Target, an SLH domain-containing protein from Paenibacillus: MNDPITREQLVVMLMRAADIPAGGETITFTDQGNISSWAREAVDALSGQGIILGDPDGSFQPQKAATRAEAAVTFVRTLEKVKLVQSDM
Starting antibody Fv, heavy chain (HC) then light chain (LC): VH: QVQLVQSGAEVKKPGASVKVSCKASGYTFTNYSISWVRQAPGQGLEWMGWIIPRYGLTSYNQKLQGRVTMTTDTSTSTAYMELRSLRSDDTAVYYCARENITGSMNFDYWGQGTLVTVSS VL: DIVMTQSPDSLAVSLGERATINCKSSQSLSFWLSPGNPLTWYQQKPGQPPKLLIYWASTRASGVPDRFSGSGSGTDFTLTISSLQAEDVAVYYCQSEYNFIPTFGQGTKLEIK

Predicted starting complex, target first:
Amino acid sequence: MNDPITREQLVVMLMRAADIPAGGETITFTDQGNISSWAREAVDALSGQGIILGDPDGSFQPQKAATRAEAAVTFVRTLEKVKLVQSDM
Amino acid sequence: QVQLVQSGAEVKKPGASVKVSCKASGYTFTNYSISWVRQAPGQGLEWMGWIIPRYGLTSYNQKLQGRVTMTTDTSTSTAYMELRSLRSDDTAVYYCARENITGSMNFDYWGQGTLVTVSS
Amino acid sequence: DIVMTQSPDSLAVSLGERATINCKSSQSLSFWLSPGNPLTWYQQKPGQPPKLLIYWASTRASGVPDRFSGSGSGTDFTLTISSLQAEDVAVYYCQSEYNFIPTFGQGTKLEIK
């Protein structure tokens, strides 16, 4: 049985891996209150840098889970995209 | 000067396996993902999977689940696609393609294609 | 599963006229970590591999003539050739990306009328 990884956990991992600075215009998601306090800085940093936009309905879904395999792909692919955003700054 | 050169055409019987190679040159191999895309005669493009050479991380088209394996040899800058348990509807031109670094998945350089014919 | 549907399946257009090819996804291509419109267009001539034309719905690849343009968002996308040239006879494919998985449309064959 695979232990799932939540969206907010993944975003914290991405912030740490890419050393994303705070700043920029953050997004206030429709479910902002559901974001765990320990993840809020990372969610704000990545949204402020335009790396995350959430789902089409304006939500972030911080507790939505992925398998470990899905999370590995998402992490690697998103980190590649983050490098492009940082090079444009 | 980016170039992807594929191995030659193959004729196979049903139930056999085929392994197509794709030698990359003109760029840093481990910085770009490689996809494999096939095209049956007179048909459209079908994505088979990709591999990230730096990590050996793969993703496969579910329709091919269990029959395809993608690998790389970074010392020779070569990608490989192996398709097992071949059927006649696997007859196609097989392409390797390099993933562009633009933030959206698109393939900027393609190999010349490898015709694989599966017939009894 | 994302399905990409192109229309029409084929068309014939007179030299110098406008050609329009549509591509529709079965759902929005917005992914929570992949914002924007990750829609790509390719040109494929007989006996050749596909050639990249447009990515990010509207950005022309290097060396692509400015008569080619892409537009659209959400689920509906369009490739336009503003003044058809003889060398534009080809099959055109759209390609989506969602959750890092690409999906091709079925192709649109463009011919000279």

SLH domains commonly anchor proteins to the bacterial cell surface. Binder residues are numbered sequentially along each chain, not by an antibody scheme. All structures and effects below are computed, the effects by comparing predicted interfaces; none is measured.

The site combines helical surfaces with a loop. Target Arg7, Leu10 and Val11 lie on one helix, and Ala72 to Leu84 supply a longer helical face that mixes small nonpolar residues with Arg77, Glu80 and Lys81. Between them runs the loop Gly50-Asp55. In the starting model, the heavy chain covers the long helix: HC Trp50, Ile52, Tyr55 and Leu57 lie against Val73, Val76 and Arg77, while HC Glu99 forms a salt bridge with Arg77. The light chain reaches the loop and first helix through LC Trp32, and LC Phe100 rests on Thr74 and Arg77. Each design below is compared with the parent, the best design so far.

The first design joins two substitutions, HC T102M in CDR-H3 and LC F31Y in CDR-L1. It is strongly disfavored by the calculation. In the parent, HC Thr102 makes slight contact with target Leu84 and LC Phe31 with Gly54. The model no longer places the variant confidently, so its contacts cannot explain the loss, and neither substitution can be blamed alone. The parent stays.

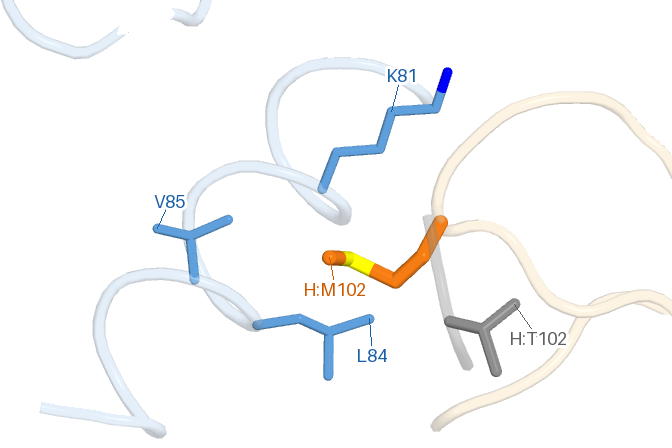
HC T102M near target Lys81, Leu84 and Val85, with the old side chain in gray, the new one in orange and target residues in blue. In every panel, a dashed line is a polar contact in that particular model; a bond that most other predictions lack is treated as absent in the text.

LC F100Q changes an aromatic residue in CDR-L3 to a polar amide. The design is much less likely to bind, by the model. LC Phe100 lies against target Thr74 and Arg77; the glutamine variant has no reliable placement. A plausible reason is the loss of the broad aromatic surface. The parent is kept.

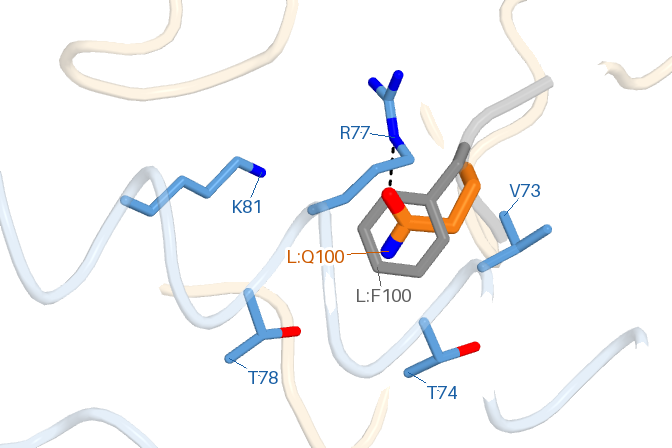
LC F100Q beside target Val73, Thr74, Arg77, Thr78 and Lys81.

LC S34T, in CDR-L1, adds one methyl group and keeps the hydroxyl. Predicted affinity rises. LC Ser34 hydrogen-bonds to target Lys81; LC Thr34 instead rests against Lys81, and its backbone pairs with that of Ile51. The extra methyl probably helps fill the space beside the lysine's long chain. This design becomes the parent.

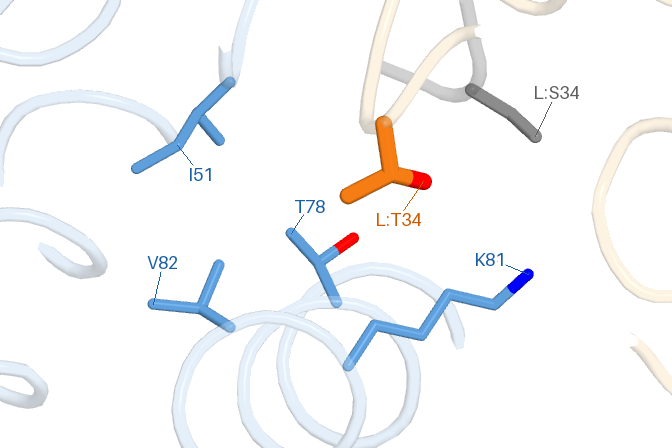
LC S34T near target Ile51, Thr78, Lys81 and Val82.

Next to it, LC L33G strips a CDR-L1 residue of its side chain. The design is expected to be a far weaker binder. LC Leu33 touches target Leu14, Ile52 and Thr78, bridging helix and loop. Glycine has no side chain to replace those contacts, which likely contributes to the loss, although the variant's own pose is too uncertain to read. The substitution is dropped.

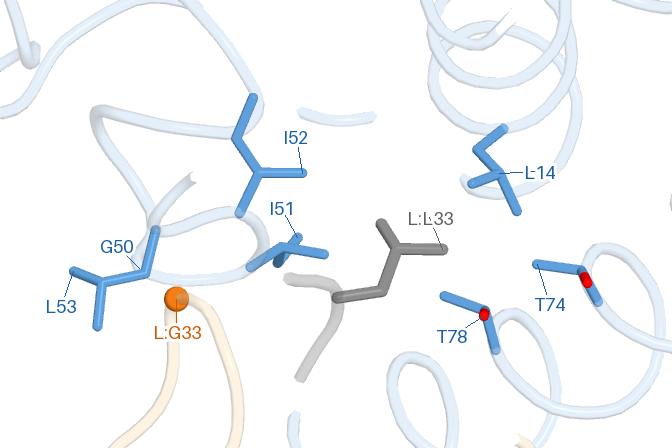
LC L33G laid onto the parent's pose, with target Leu14, Gly50, Ile51, Ile52, Leu53, Thr74 and Thr78.

LC W32Q/F100L alters two aromatic residues at once, one in CDR-L1 and one in CDR-L3. The pair is predicted to be highly deleterious. LC Trp32 covers target Arg7, Leu10, Val11, Ile52, Gly54 and Phe60, and its backbone pairs with Leu53; LC Phe100 touches Thr74, Arg77 and Lys81. Both substitutions give up aromatic surface, a likely cause, but the shares cannot be separated and no confident variant pose exists. The parent is unchanged.

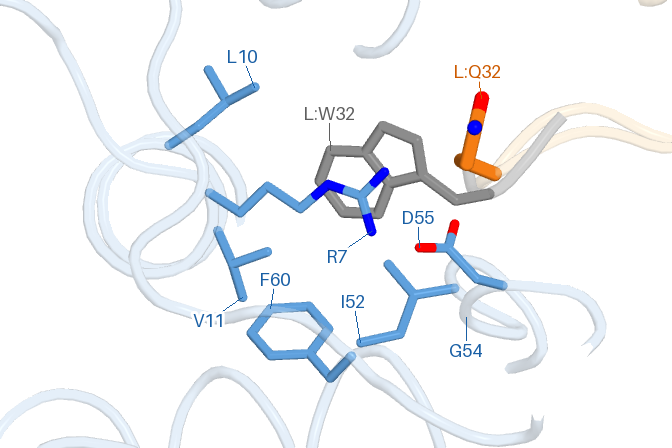
LC W32Q laid onto the parent's pose, with target Arg7, Leu10, Val11, Ile52, Gly54, Asp55 and Phe60.

LC S30T is another one-methyl addition in CDR-L1. This time predicted affinity falls sharply. LC Ser30 only grazes target Leu53, whereas LC Thr30 presses against it. That local gain comes with losses nearby: LC Leu33 leaves Ile52, and the backbone pairing of LC Thr34 with Ile51 disappears. The added bulk may disturb the loop's fit. The serine stays.

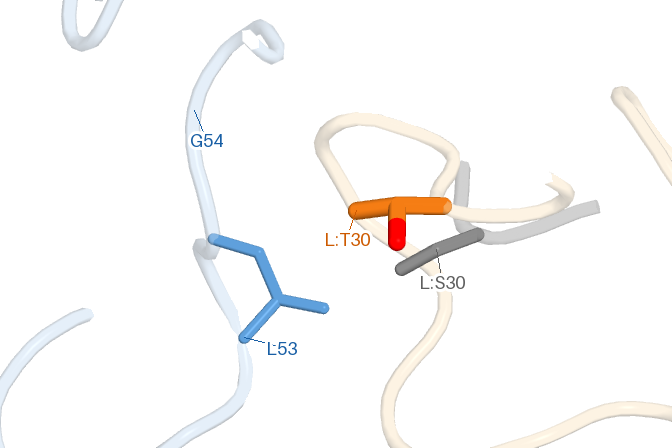
LC S30T near target Leu53 and Gly54.

HC L57R places a long, positively charged side chain in CDR-H2. It is strongly disfavored by the calculation. HC Leu57 sits on target Val73 and Val76, a nonpolar patch that offers a charge little compensation, which is the likely problem. The arginine variant itself is not placed with confidence. The parent carries on.

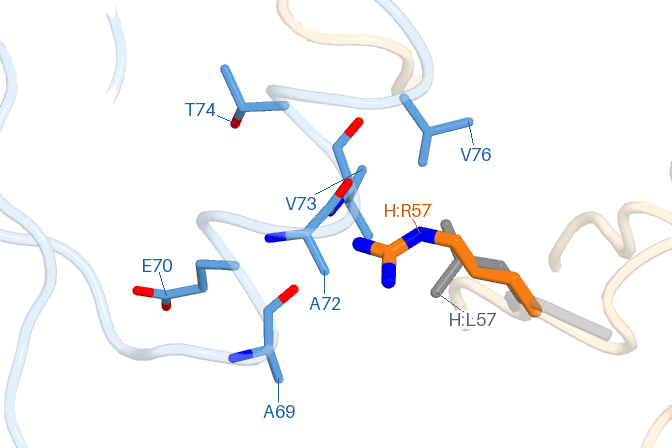
HC L57R laid onto the parent's pose, with target Ala69, Glu70, Ala72, Val73, Thr74 and Val76.

LC L33F returns to the residue between helix and loop, now with an aromatic ring. The design is much less likely to bind, by the model. LC Leu33 again starts from contacts with target Leu14, Ile52 and Thr78, and the phenylalanine variant yields no dependable pose. The ring may simply be too large for this space. Leucine remains.

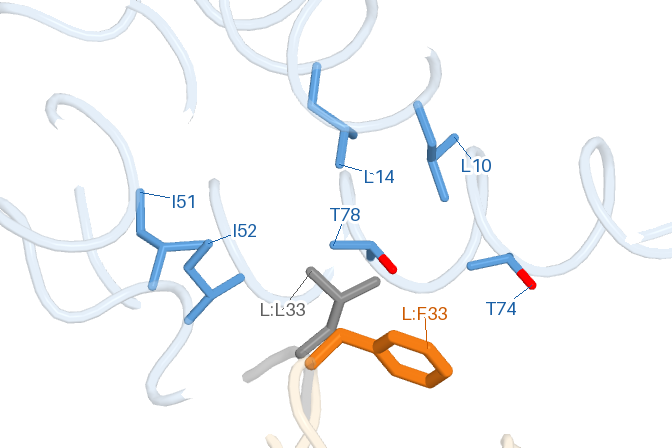
LC L33F among target Leu10, Leu14, Ile51, Ile52, Thr74 and Thr78.

HC S33N/N106D pairs a CDR-H1 substitution with one in CDR-H3. Together they are predicted to be beneficial. HC Ser33 barely meets target Arg77, while HC Asn33 hydrogen-bonds to Glu80; the longer polar side chain plausibly accounts for this new contact. Residue 106 has no steady target contact before or after, so its contribution is unknown. There are costs too: HC Glu99 now lies near the like-charged Glu80, and LC Leu33 loses Ile52. Both substitutions enter the parent.

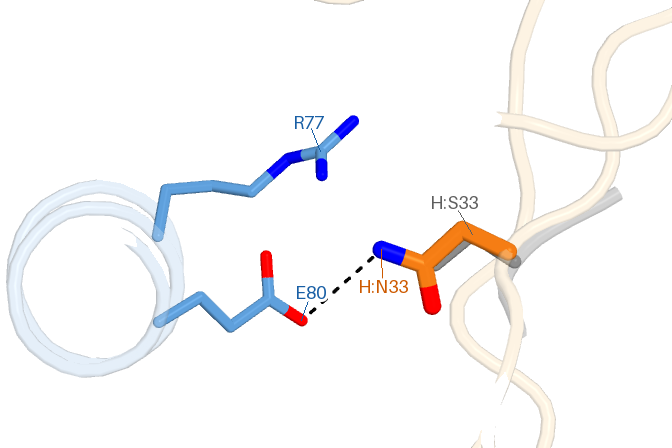
HC S33N near target Arg77 and Glu80.

HC G103R puts a large charged side chain on a CDR-H3 glycine. The design is expected to be a far weaker binder. The backbone of HC Gly103 hydrogen-bonds to target Lys81; with arginine that bond is gone and only slight contact remains. Bulk and positive charge beside a lysine both look unfavorable. LC Leu33 also loses Leu14 and Thr78, though HC Glu99 moves out of Glu80's vicinity. Glycine is retained.

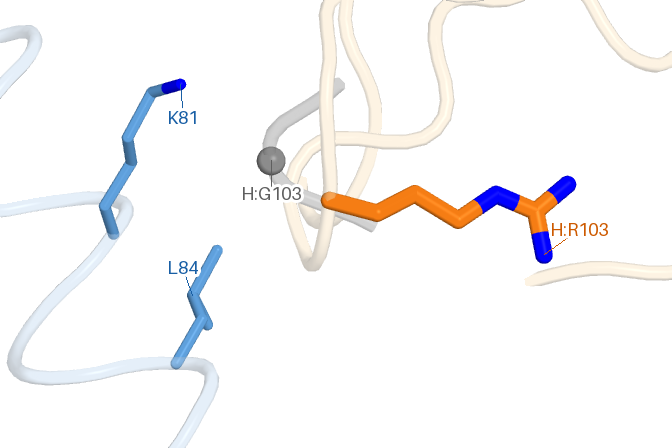
HC G103R near target Lys81 and Leu84.

LC P35M exchanges a compact CDR-L1 proline for a longer, flexible side chain. It is disfavored by the calculation. LC Pro35 rests on target Leu53, but LC Met35 turns up against Val85 as the whole pose shifts. New contacts form, including HC Leu57 with Ala72 and LC Phe31 with Arg7, yet HC Ile101 loses Leu84 and the backbone of LC Trp32 loses its pairing with Leu53 and Gly54. Losing the rigid proline may permit this rearrangement. The parent holds.

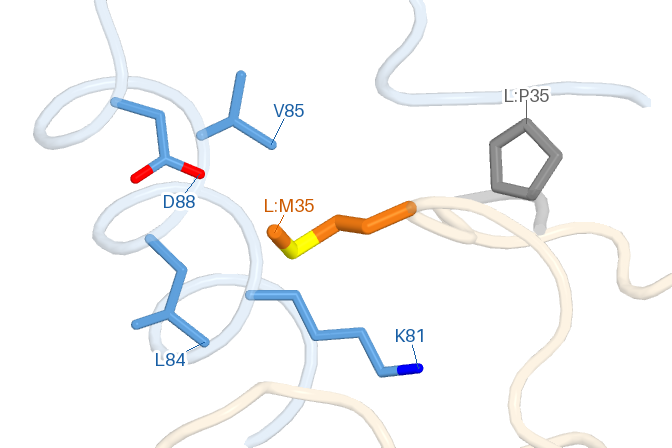
LC P35M near target Lys81, Leu84, Val85 and Asp88, with the old binder laid onto the new pose.

HC L57R is tried again, now alongside HC Asn33 and Asp106. Predicted affinity again falls steeply. In this parent, HC Leu57 rests on target Val76, still a nonpolar neighbor, and the arginine variant again lacks a confident pose. The changed background does not rescue the charge. Leucine stays.

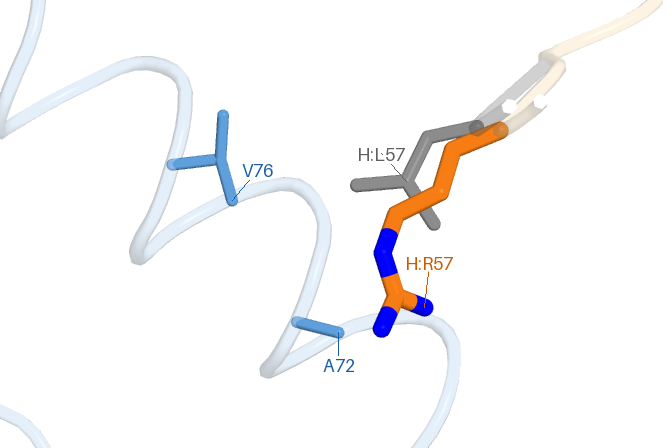
HC L57R laid onto the newer parent's pose, with target Ala72 and Val76.

HC T58S/LC F100L combines a small trim in CDR-H2 with the loss of an aromatic ring in CDR-L3. The pair is predicted to be highly deleterious. HC Thr58 has only marginal contact with target Val73, whereas LC Phe100 covers Thr74 and Arg77. The lost ring is a reasonable suspect, but the test does not isolate it, and the variant's pose is unreliable. Neither substitution is kept.

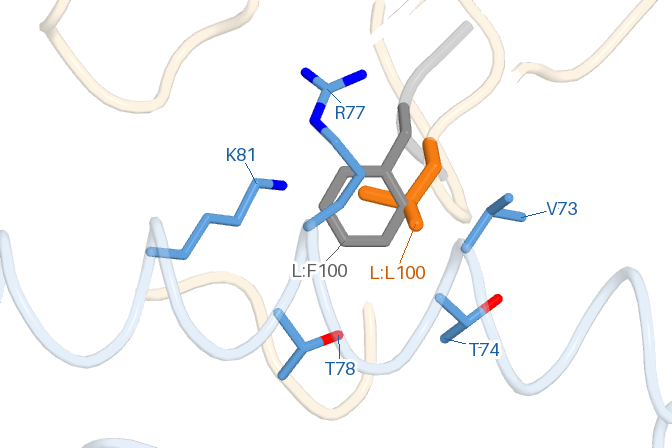
LC F100L beside target Val73, Thr74, Arg77, Thr78 and Lys81.

LC F100I tests a branched aliphatic side chain at that CDR-L3 position by itself. It is much less likely to bind, by the model. The parent's phenylalanine lies on target Thr74 and Arg77; no trustworthy contacts can be read for isoleucine. Being nonpolar is apparently not enough here, perhaps because the flat ring covers more of the surface. Phenylalanine remains.

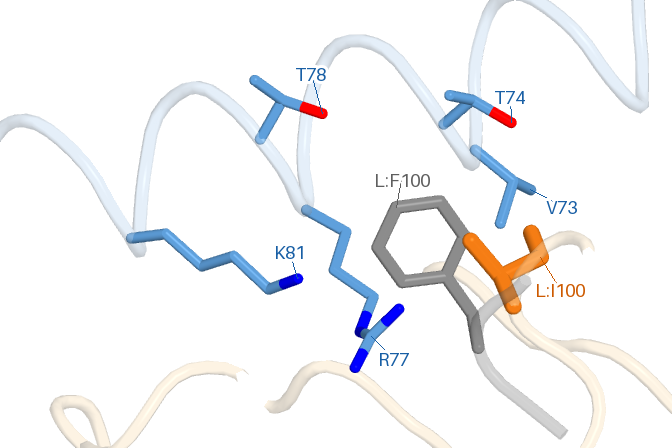
LC F100I beside target Val73, Thr74, Arg77, Thr78 and Lys81.

LC L33W introduces the largest side chain yet at this CDR-L1 position. The design is strongly disfavored by the calculation. LC Leu33 touches target Leu14, Ile51 and Thr78; LC Trp33 keeps Leu14 and Thr78 and adds Thr74, but loses Ile51. Nearby, LC Trp32 leaves Leu10 and the backbone pairing of LC Thr34 with Ile51 breaks. Excess size again seems the likely trouble. The parent stands.

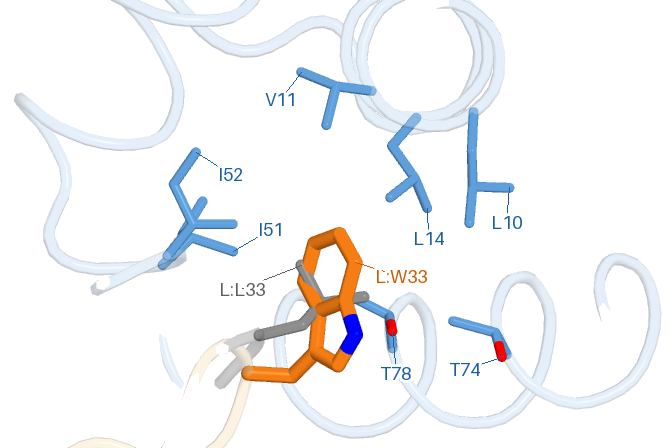
LC L33W among target Leu10, Val11, Leu14, Ile51, Ile52, Thr74 and Thr78.

LC E97S replaces a negative CDR-L3 side chain with a short, neutral one. It is expected to be a weaker binder. LC Glu97 forms a salt bridge with target Lys81, and LC Ser97 has no steady target contact. Losing that charge pairing probably matters. The backbone bond from HC Gly103 to Lys81 also goes, as does the contact of LC Trp32 with Ile52, while HC Met105 gains Arg77. Glutamate is kept.

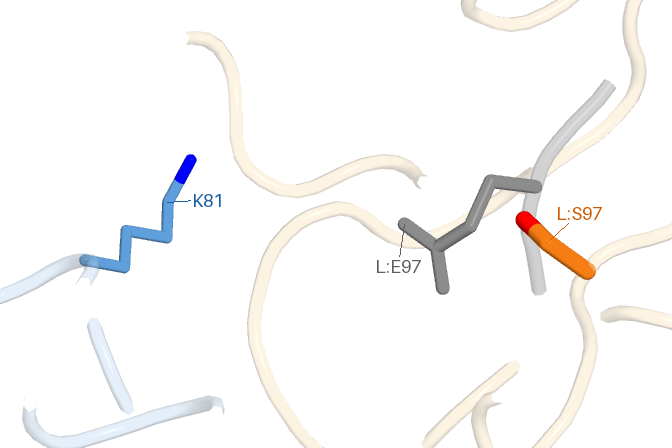
LC E97S near target Lys81.

LC L33I keeps the size and nonpolar character of the CDR-L1 leucine but moves the branch closer to the backbone. It is favored by the calculation. LC Leu33 touches target Leu14, Ile51 and Thr78; LC Ile33 gives up Leu14 and gains Ile52, staying on Ile51 and Thr78. The new branching may suit the loop better. LC Thr34 also reaches Thr78, and LC Phe100 reaches Val73. This design replaces the parent.

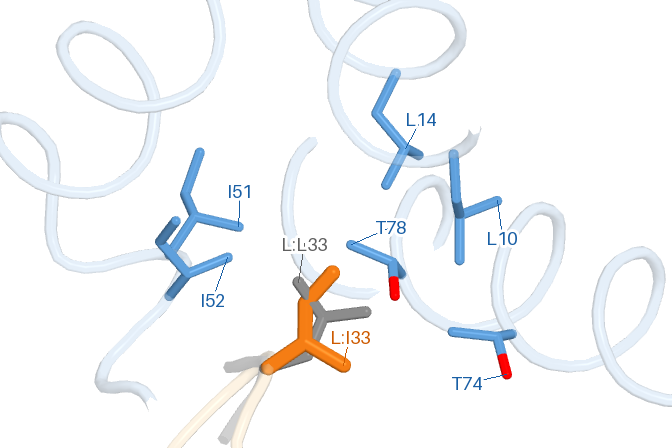
LC L33I among target Leu10, Leu14, Ile51, Ile52, Thr74 and Thr78.

This last design is the overall best, carrying HC S33N/N106D and LC L33I/S34T. It is predicted to be a much stronger binder than the starting antibody, and its modelled interface is confident.

Final antibody Fv, heavy chain then light chain: VH: QVQLVQSGAEVKKPGASVKVSCKASGYTFTNYNISWVRQAPGQGLEWMGWIIPRYGLTSYNQKLQGRVTMTTDTSTSTAYMELRSLRSDDTAVYYCARENITGSMDFDYWGQGTLVTVSS VL: DIVMTQSPDSLAVSLGERATINCKSSQSLSFWITPGNPLTWYQQKPGQPPKLLIYWASTRASGVPDRFSGSGSGTDFTLTISSLQAEDVAVYYCQSEYNFIPTFGQGTKLEIK

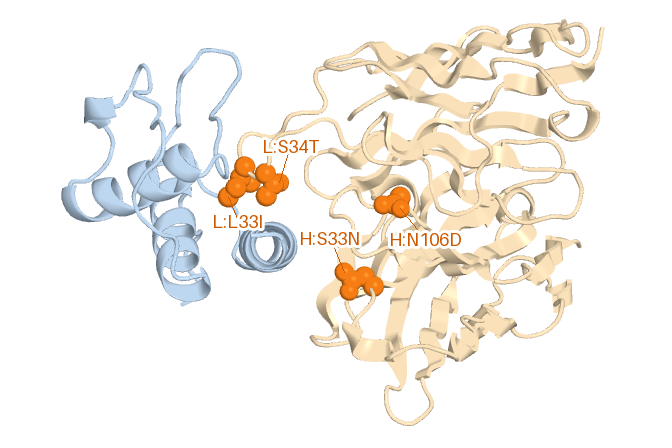
The whole final complex, with the target in pale blue, the binder in pale orange and the side chains that differ from the start shown as orange spheres.

For this target, the predictions favor a binder that fits the loop closely while matching the long helix in both polarity and charge. LC position 33 wants a mid-sized, branched aliphatic side chain: isoleucine is preferred to leucine, while glycine, phenylalanine and tryptophan all fare much worse. Beside it, LC Thr34 is preferred to serine, but the same added methyl at LC position 30 is harmful, so small gains in bulk depend on place. LC Pro35 is better kept than changed to methionine.

LC position 100 calls for phenylalanine; glutamine and isoleucine each fail alone, and leucine fails in two combinations. LC Trp32 has the broadest contacts and looks worth preserving, although its replacement was tested only together with a change at LC 100. HC position 57 needs a nonpolar side chain over Val73 and Val76, and arginine is to be avoided there.

Around the helix's charges, LC Glu97 suits Lys81, HC Glu99 pairs with Arg77 in the model, and HC Asn33 can reach Glu80, though its benefit is not separated from that of HC Asp106. HC Gly103 should stay small, leaving its backbone free to meet Lys81.